# Recognizing the Surface of Glutaredoxin-C1

A surface that mixes exposed aromatic rings with backbone, amides and charges poses a double problem: a binder has to cover the rings while compensating polar groups for the water they lose. An antibody Fv met such a surface on Glutaredoxin-C1 from Arabidopsis thaliana. All structures and binding outcomes here were computed, not measured.

Target sequence: MGSMFSGNRMSKEEMEVVVNKAKEIVSAYPVVVFSKTYCGYCQRVKQLLTQLGATFKVLELDEMSDGGEIQSALSEWTGQTTVPNVFIKGNHIGGCDRVMETNKQGKLVPLLTEAGAIADNSSQL

Starting Fv: VH: EVQLVESGGGLVKPGGSLKLSCAASGFTFDFGYMSWVRQTPEKRLEWVAMIIWVDDKKYYPDSVKGRFTISRDNAKNTLYLQMSSLRSEDTAMYYCARLDGKDNFEYWGQGTLVTVSS VL: DIQMTQSPASQSASLGESVTITCLASQTILGELAWYQQKPGKSPQLLIYAADNLEDGVPSRFSGSGSGTKFSFKISSLQAEDFVSYYCQQTHKLPFTFGGGTKLEIK

Computed backbone of the complex, before any changes:
Amino acid sequence: MGSMFSGNRMSKEEMEVVVNKAKEIVSAYPVVVFSKTYCGYCQRVKQLLTQLGATFKVLELDEMSDGGEIQSALSEWTGQTTVPNVFIKGNHIGGCDRVMETNKQGKLVPLLTEAGAIADNSSQL
Amino acid sequence: EVQLVESGGGLVKPGGSLKLSCAASGFTFDFGYMSWVRQTPEKRLEWVAMIIWVDDKKYYPDSVKGRFTISRDNAKNTLYLQMSSLRSEDTAMYYCARLDGKDNFEYWGQGTLVTVSS
Amino acid sequence: DIQMTQSPASQSASLGESVTITCLASQTILGELAWYQQKPGKSPQLLIYAADNLEDGVPSRFSGSGSGTKFSFKISSLQAEDFVSYYCQQTHKLPFTFGGGTKLEIK
Repeated sequence: MGSMFSGNRMSKEEMEVVVNKAKEIVSAYPVVVFSKTYCGYCQRVKQLLTQLGATFKVLELDEMSDGGEIQSALSEWTGQTTVPNVFIKGNHIGGCDRVMETNKQGKLVPLLTEAGAIADNSSQL
Repeated sequence: EVQLVESGGGLVKPGGSLKLSCAASGFTFDFGYMSWVRQTPEKRLEWVAMIIWVDDKKYYPDSVKGRFTISRDNAKNTLYLQMSSLRSEDTAMYYCARLDGKDNFEYWGQGTLVTVSS
Repeated sequence: DIQMTQSPASQSASLGESVTITCLASQTILGELAWYQQKPGKSPQLLIYAADNLEDGVPSRFSGSGSGTKFSFKISSLQAEDFVSYYCQQTHKLPFTFGGGTKLEIK
């Protein structure tokens, strides 16, 4: 079955349903990346997370029948319309430049570790 | 100033091959998105290929997938479109285009004409 | 694929008038829509991105609006150079697709 919405603007009730779906998705995984397959900034974020050894869930919105509705819900919920749209432990981090800046500040690995997305580095001997 | 100059268009028979070039200047060529867009005789605009800077990943619509190959040579600041198994519906003006950071075709070349006819 | 339906295909108007061109997307594209101007014998030129943002150097008589599936492009106080062709394009999803175009002719 295709999208439950016709592609016109969602009603308030329809938007609430999709916002709740987006919240459930980000709660179900330590890291969620909302993405599009052809997006270079999305690929750059995924490459960084892979290099850091993180476990992360990717939703490729351009391949999903309700991807447009989910992207609208993310915009309503977080104020960010763009991809990549990154969440760690259910908390909105932002797009590519916010993730890269968080990493440059040395804060990304601790966030990923706290979320359970990577092994605790203090156990390396 | 950004400049994009296409070349290599011409007349070719169905089933033939042709390689288009786009000489680029005025920006960092090995970063960002480059694309080919064509305009048919009926004035319809059609996107036909894109290459991105991350691992030179390449994207095509189904209408040309398997027949067209986009590529680039960063040492020469040149984008290419290798076309094979050409069909009459491939007749068009082919534009080289660059997408800005907002995912829009901000810069376009002048175009090069490809005519596929018996 | 996302089909973009642009109307009208042609429009006559006089200098100083206003015109509105519309694009309908077959599914939501949020606000990820661009408008292009194409002068005869030239390549397209970006006027508006993300539905309602003017590209640098574009006169304020041009404007765009809409979100979801319905989009409008307006030219206020038409100038002689505005009687050319216009295209919308969605950037939401590959393949990128364009409207069929609108040719604006002086009355």

H: and L: mark the binder's heavy and light chains, and target residues have no prefix. Numbering is sequential along each chain. Each variant was made from the current lead, the best design up to that point.

## Polar contacts around K36 to G40

The first variant combined H:Y33V+H:Y59N+L:E32P. H:Y33 had hydrogen-bonded to the G40 backbone, and H:Y59 to Q43 and the T37 backbone while resting against Y38. L:E32 had made a salt bridge with K36 and a hydrogen bond to Q71. Against the starting design, the variant lost on predicted binding and was dropped. No reliable pose emerged, although shortening both tyrosines plausibly put their partners out of reach.

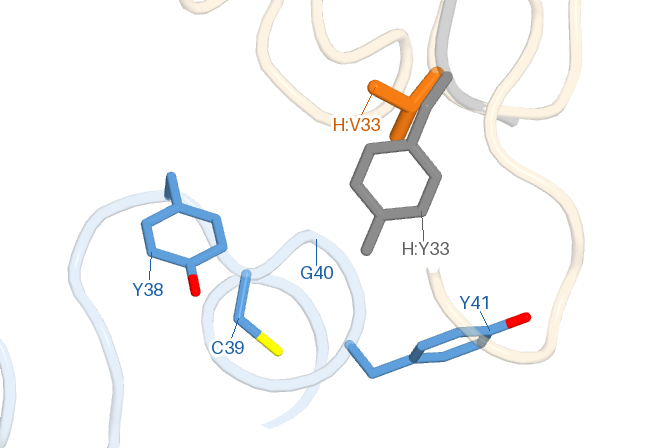
H:Y33V is overlaid on the earlier pose near Y38, C39, G40 and Y41, with the old side chain gray, the new one orange and target residues blue. Throughout, dashed lines are the polar contacts of just the one model drawn; a bond that most other predictions lack is treated as absent in the text.

In H:I52V+L:E32W, the same glutamate changed along with an isoleucine that had grazed Y38, G40 and Q43. Affinity was estimated to be lower than the current lead's. The binder could not be placed with confidence; tryptophan may have been too bulky beside K36 and Q71.

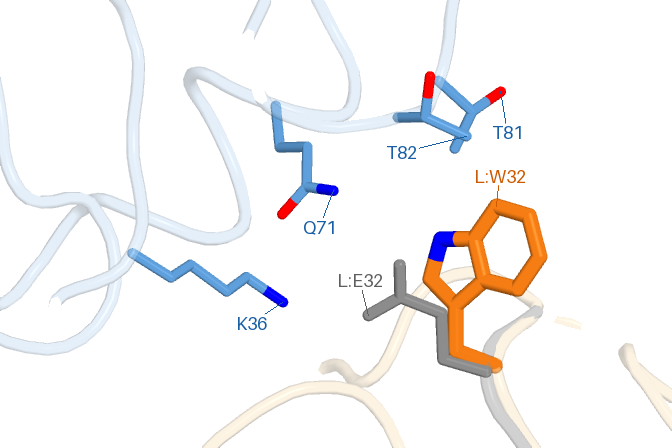
L:E32W is overlaid on the earlier pose beside K36, Q71, T81 and T82.

H:Y33N+H:K57R replaced the tyrosine bonded to G40 and a lysine that had brushed Q43. The pair made the Fv bind better in the prediction, and this variant became the current lead. H:N33 hydrogen-bonded to the Y38 backbone, and H:R57 formed a salt bridge with E63. Nearby, H:I52 settled against Y38, while H:W53 gained packing and a hydrogen bond with Q43. The compact amide may have allowed a closer fit, but its share could not be separated from that of the new charge pair.

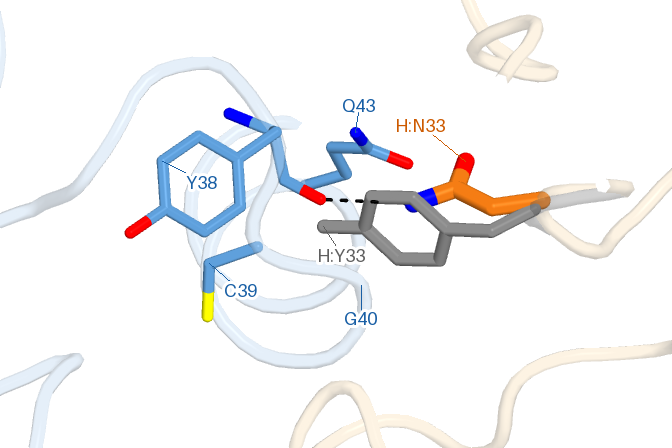
H:Y33N is shown near Y38, C39, G40 and Q43, with the old binder laid onto the new pose.

## The rings of Y38 and Y41

H:N33S+H:G101L+H:K102V altered that asparagine and both heavy-chain partners of Y41: H:G101 had bonded to it backbone to backbone, and H:K102 had lain against it. Modelled binding deteriorated relative to the current lead, and the pose was uncertain. Glycine lets backbones approach closely, which leucine could have prevented.

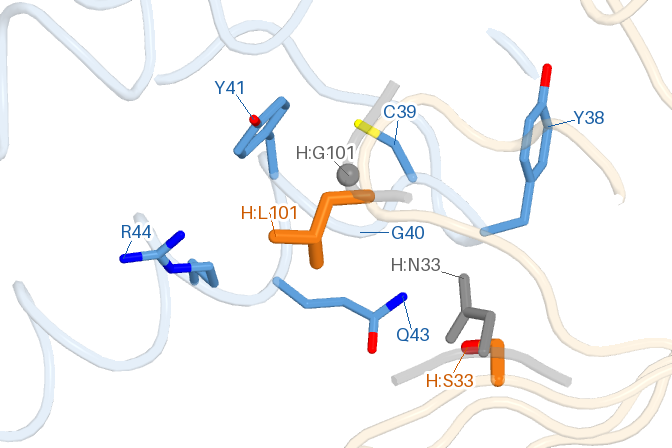
H:G101L and H:N33S are shown with Y38, G40, Y41, Q43 and R44.

H:R57P+H:K102E exchanged the arginine paired with E63 and the lysine against Y41. This variant lost heavily on predicted binding and gave no dependable structure. Proline cannot form the salt bridge and may also have distorted the loop, while the effect of the charge reversal remained unresolved.

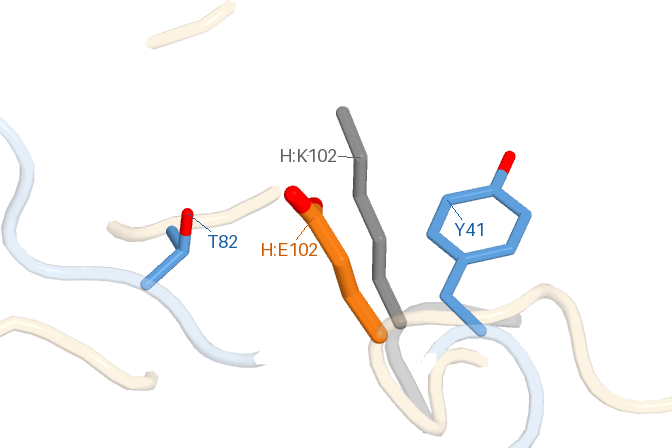
H:K102E is shown beside Y41 and T82.

Next came H:F31L+H:Y59H+H:K102R+L:E32M. H:F31 had skimmed R44, H:Y59 had hydrogen-bonded to T37, H:K102 had met Y41, and L:E32 had engaged K36 and Q71. Estimated affinity fell far below the current lead's. With no trustworthy pose, the cause was unclear, though histidine may have been too short to reach T37.

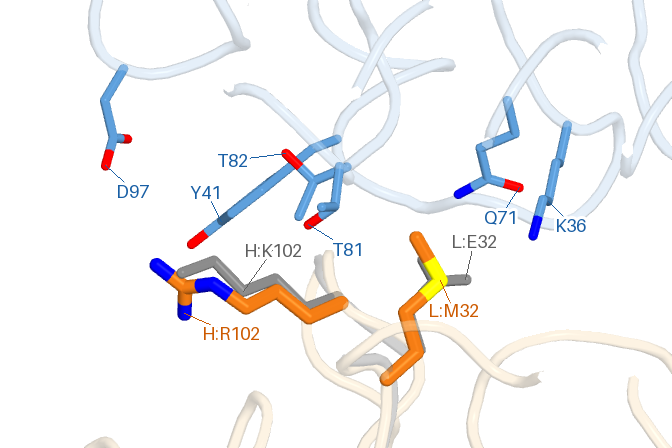
L:E32M and H:K102R are overlaid on the earlier pose near K36, Y41, Q71 and D97.

H:N33D+L:L94V changed two partners of Y38, the asparagine at its backbone and a leucine packed against it. The pair made the Fv bind far worse in the prediction, leaving its placement uncertain. Aspartate resembles asparagine in shape but is charged and lacks its hydrogen-bond donor, a likely handicap near a backbone carbonyl. Valine may also have covered the ring less well.

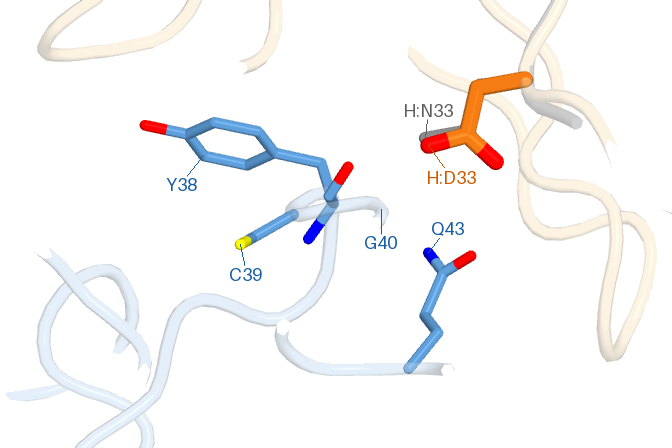
H:N33D is overlaid on the earlier pose near Y38, C39, G40 and Q43.

With H:I52Y+L:L94G, both old side chains had packed against Y38. Computed binding deteriorated sharply, and no convincing complex emerged. Adding bulk at one position while removing a side chain at the other probably spoiled the fit around the ring.

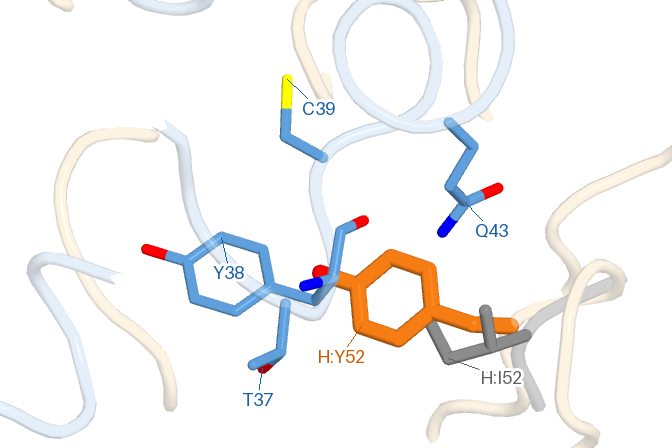
H:I52Y is overlaid on the earlier pose near T37, Y38, C39 and Q43.

## The Q43 helix and the light-chain edge

H:V54F+L:T28Q replaced a valine resting on Q43 and a threonine in faint contact with N8. Against the current lead, it lost on predicted binding. H:F54 spanned Q43 and Q47, while L:Q28 found no lasting partner. These contacts did not explain the loss.

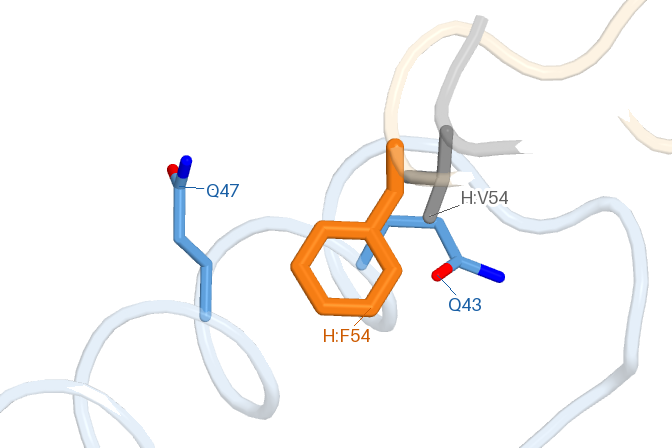
H:V54F is shown beside Q43 and Q47.

In H:F31D+H:I52T+H:W53Y+H:D103S, the old phenylalanine had grazed R44, the isoleucine and aspartate had lain against Y38, and the tryptophan had packed and hydrogen-bonded with Q43. Affinity was estimated to be far higher than the current lead's, and all four replacements were kept. H:D31 hydrogen-bonded to R44 through its own backbone, H:T52 and H:Y53 both rested on Q43, and H:S103 only brushed Y38 and C39. Smaller, more polar side chains plausibly suited this hydrophilic helix, and removing a charge beside Y38 may have helped, but no replacement was tested alone.

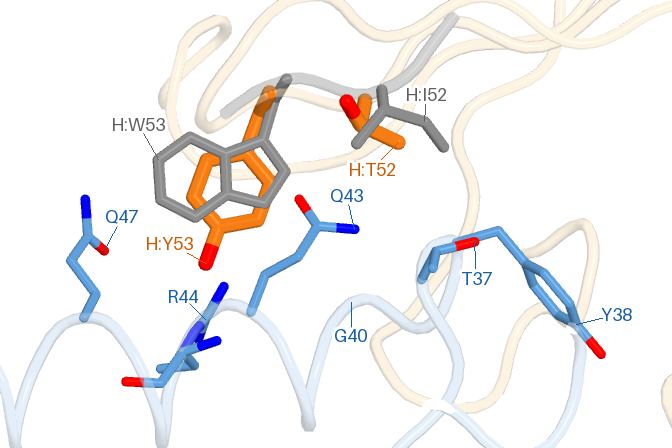
H:W53Y and H:I52T are shown with Y38, G40, Q43, R44 and Q47.

L:G31K+L:T91S changed a glycine with no steady target partner and a threonine that scarcely reached Y38. The pair made the Fv bind better in the model and was carried forward. The lysine still had no stable contact and the serine remained marginal to Y38, so the contacts left this gain unexplained.

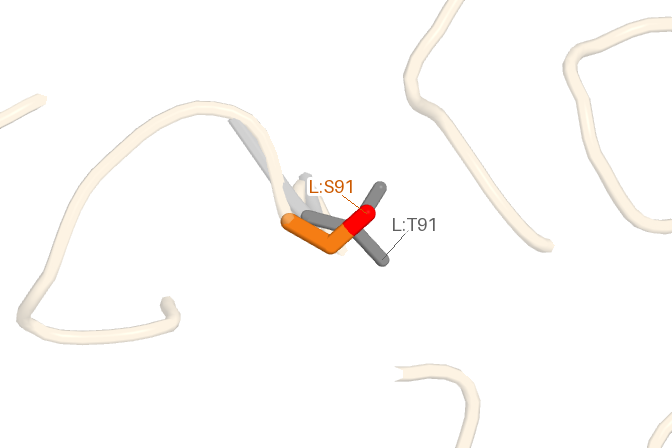
L:T91S is shown with no target residue near enough to be drawn.

H:N33W+H:T52N replaced the asparagine, by then hydrogen-bonded to both Q43 and the Y38 backbone, and the threonine against Q43. Predicted binding deteriorated greatly. H:W33 and H:S103 packed against Y38, but H:Y59 ceased to, and H:N52 hardly reached Q43. The large indole seemed a poor trade for the amide's hydrogen bonds and may have disturbed its neighbors.

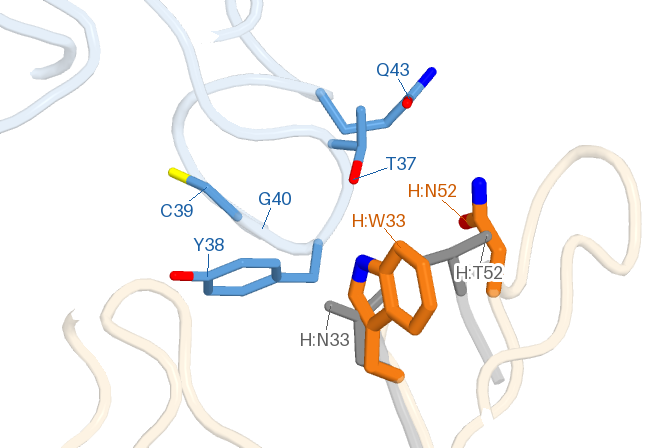
H:N33W and H:T52N are shown with T37, Y38, C39, G40 and Q43.

H:N33Y+H:T52I+H:Y53L+H:V54G returned those two positions to their starting residues and changed two more that lay on Q43. H:V54 had also touched Q47 and bonded to Q43 through its backbone. The variant lost badly on computed binding and had no reliable pose. It probably gave up much of the fit around Q43.

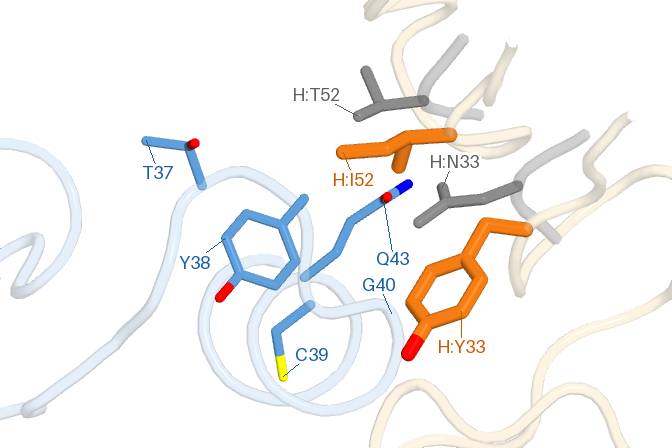
H:N33Y and H:T52I are shown with T37, Y38, C39, G40 and Q43.

## The third loops and their neighbors

H:Y59V+H:S103K+L:L94W changed the surroundings of Y38. The tyrosine and leucine had packed against it, the tyrosine also bonding to T37, while the serine had lightly touched Y38 and C39. Estimated affinity was far lower than the current lead's, and the geometry could not be settled. Valine lacks the tyrosine's ring and hydroxyl, and the two larger replacements may have crowded Y38.

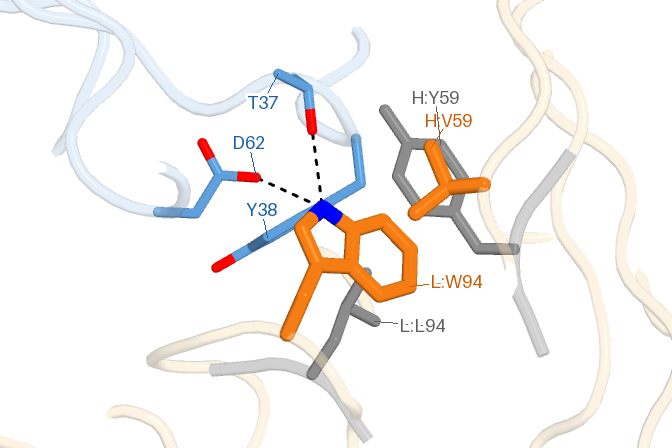
L:L94W and H:Y59V are shown with T37, Y38 and D62.

H:K102Q+L:E32S+L:F96M replaced the lysine against Y41, the glutamate bonded to K36 and Q71, and a phenylalanine against Y38. Together they made the Fv bind better in the prediction and were retained. H:Q102 stayed against Y41 and added a hydrogen bond to the V83 backbone. Neither L:S32 nor L:M96 held a steady contact, L:K31 came to rest on T81, and H:N33 lost its bond to Q43. The new contacts may have outweighed the lost ones, since a salt bridge often repays little more than the cost of stripping water from its charges.

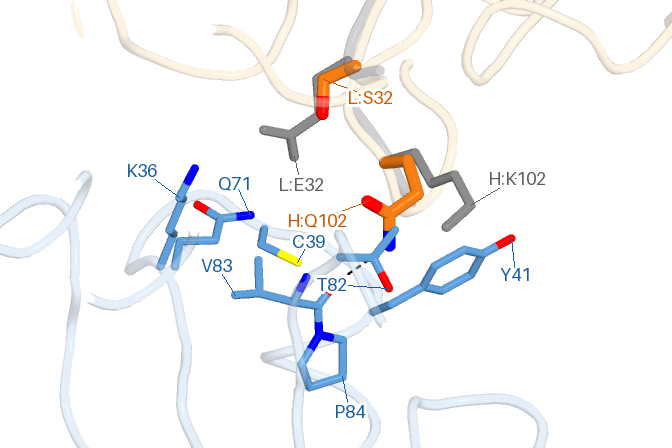
H:K102Q and L:E32S are shown with K36, Y41, Q71, T82, V83 and P84.

## The assembled interface

This last variant was the best overall, with a confidently modelled interface and far better predicted binding than the start. It carried H:F31D+H:Y33N+H:I52T+H:W53Y+H:K57R+H:K102Q+H:D103S and L:G31K+L:E32S+L:T91S+L:F96M.

Final Fv: VH: EVQLVESGGGLVKPGGSLKLSCAASGFTFDDGNMSWVRQTPEKRLEWVAMITYVDDRKYYPDSVKGRFTISRDNAKNTLYLQMSSLRSEDTAMYYCARLDGQSNFEYWGQGTLVTVSS VL: DIQMTQSPASQSASLGESVTITCLASQTILKSLAWYQQKPGKSPQLLIYAADNLEDGVPSRFSGSGSGTKFSFKISSLQAEDFVSYYCQQSHKLPMTFGGGTKLEIK

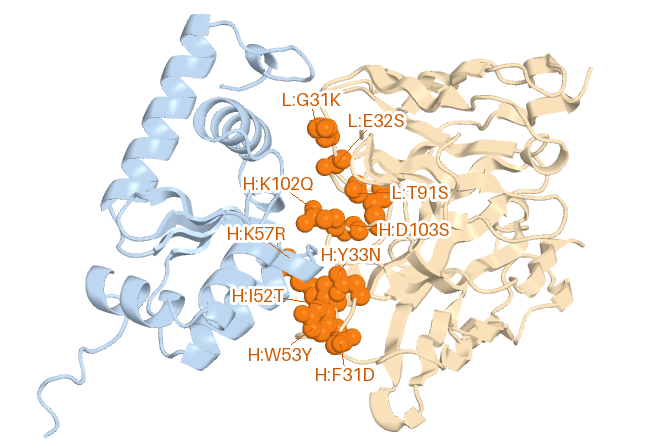
The whole final complex is shown with the target pale blue, the binder pale orange and side chains that differ from the start as orange spheres.

The predictions favored a binder that covered the target's tyrosines while hydrogen-bonding to the backbone around them. Y38 was held by hydrophobic or aromatic side chains at H:M50, H:Y59 and L:L94, a small neutral amide at H:N33, and the backbone of L:H92. Y41 was met by the unobstructed backbone of H:G101 and a longer amide at H:Q102. The Q43 helix suited H:T52, H:Y53 and compact H:V54, with the H:D31 backbone at R44. Farther out, positive H:R57 paired with E63, and L:L30 and L:K31 lay against T81, whereas the salt bridge to K36 proved dispensable.

Because replacements always came in groups, the cautions are inferences. The predictions disfavored variants that gave up the amide at H:N33, shortened H:Y59, resized L:L94 or H:V54, added a side chain at H:G101, or put proline into a contacting loop.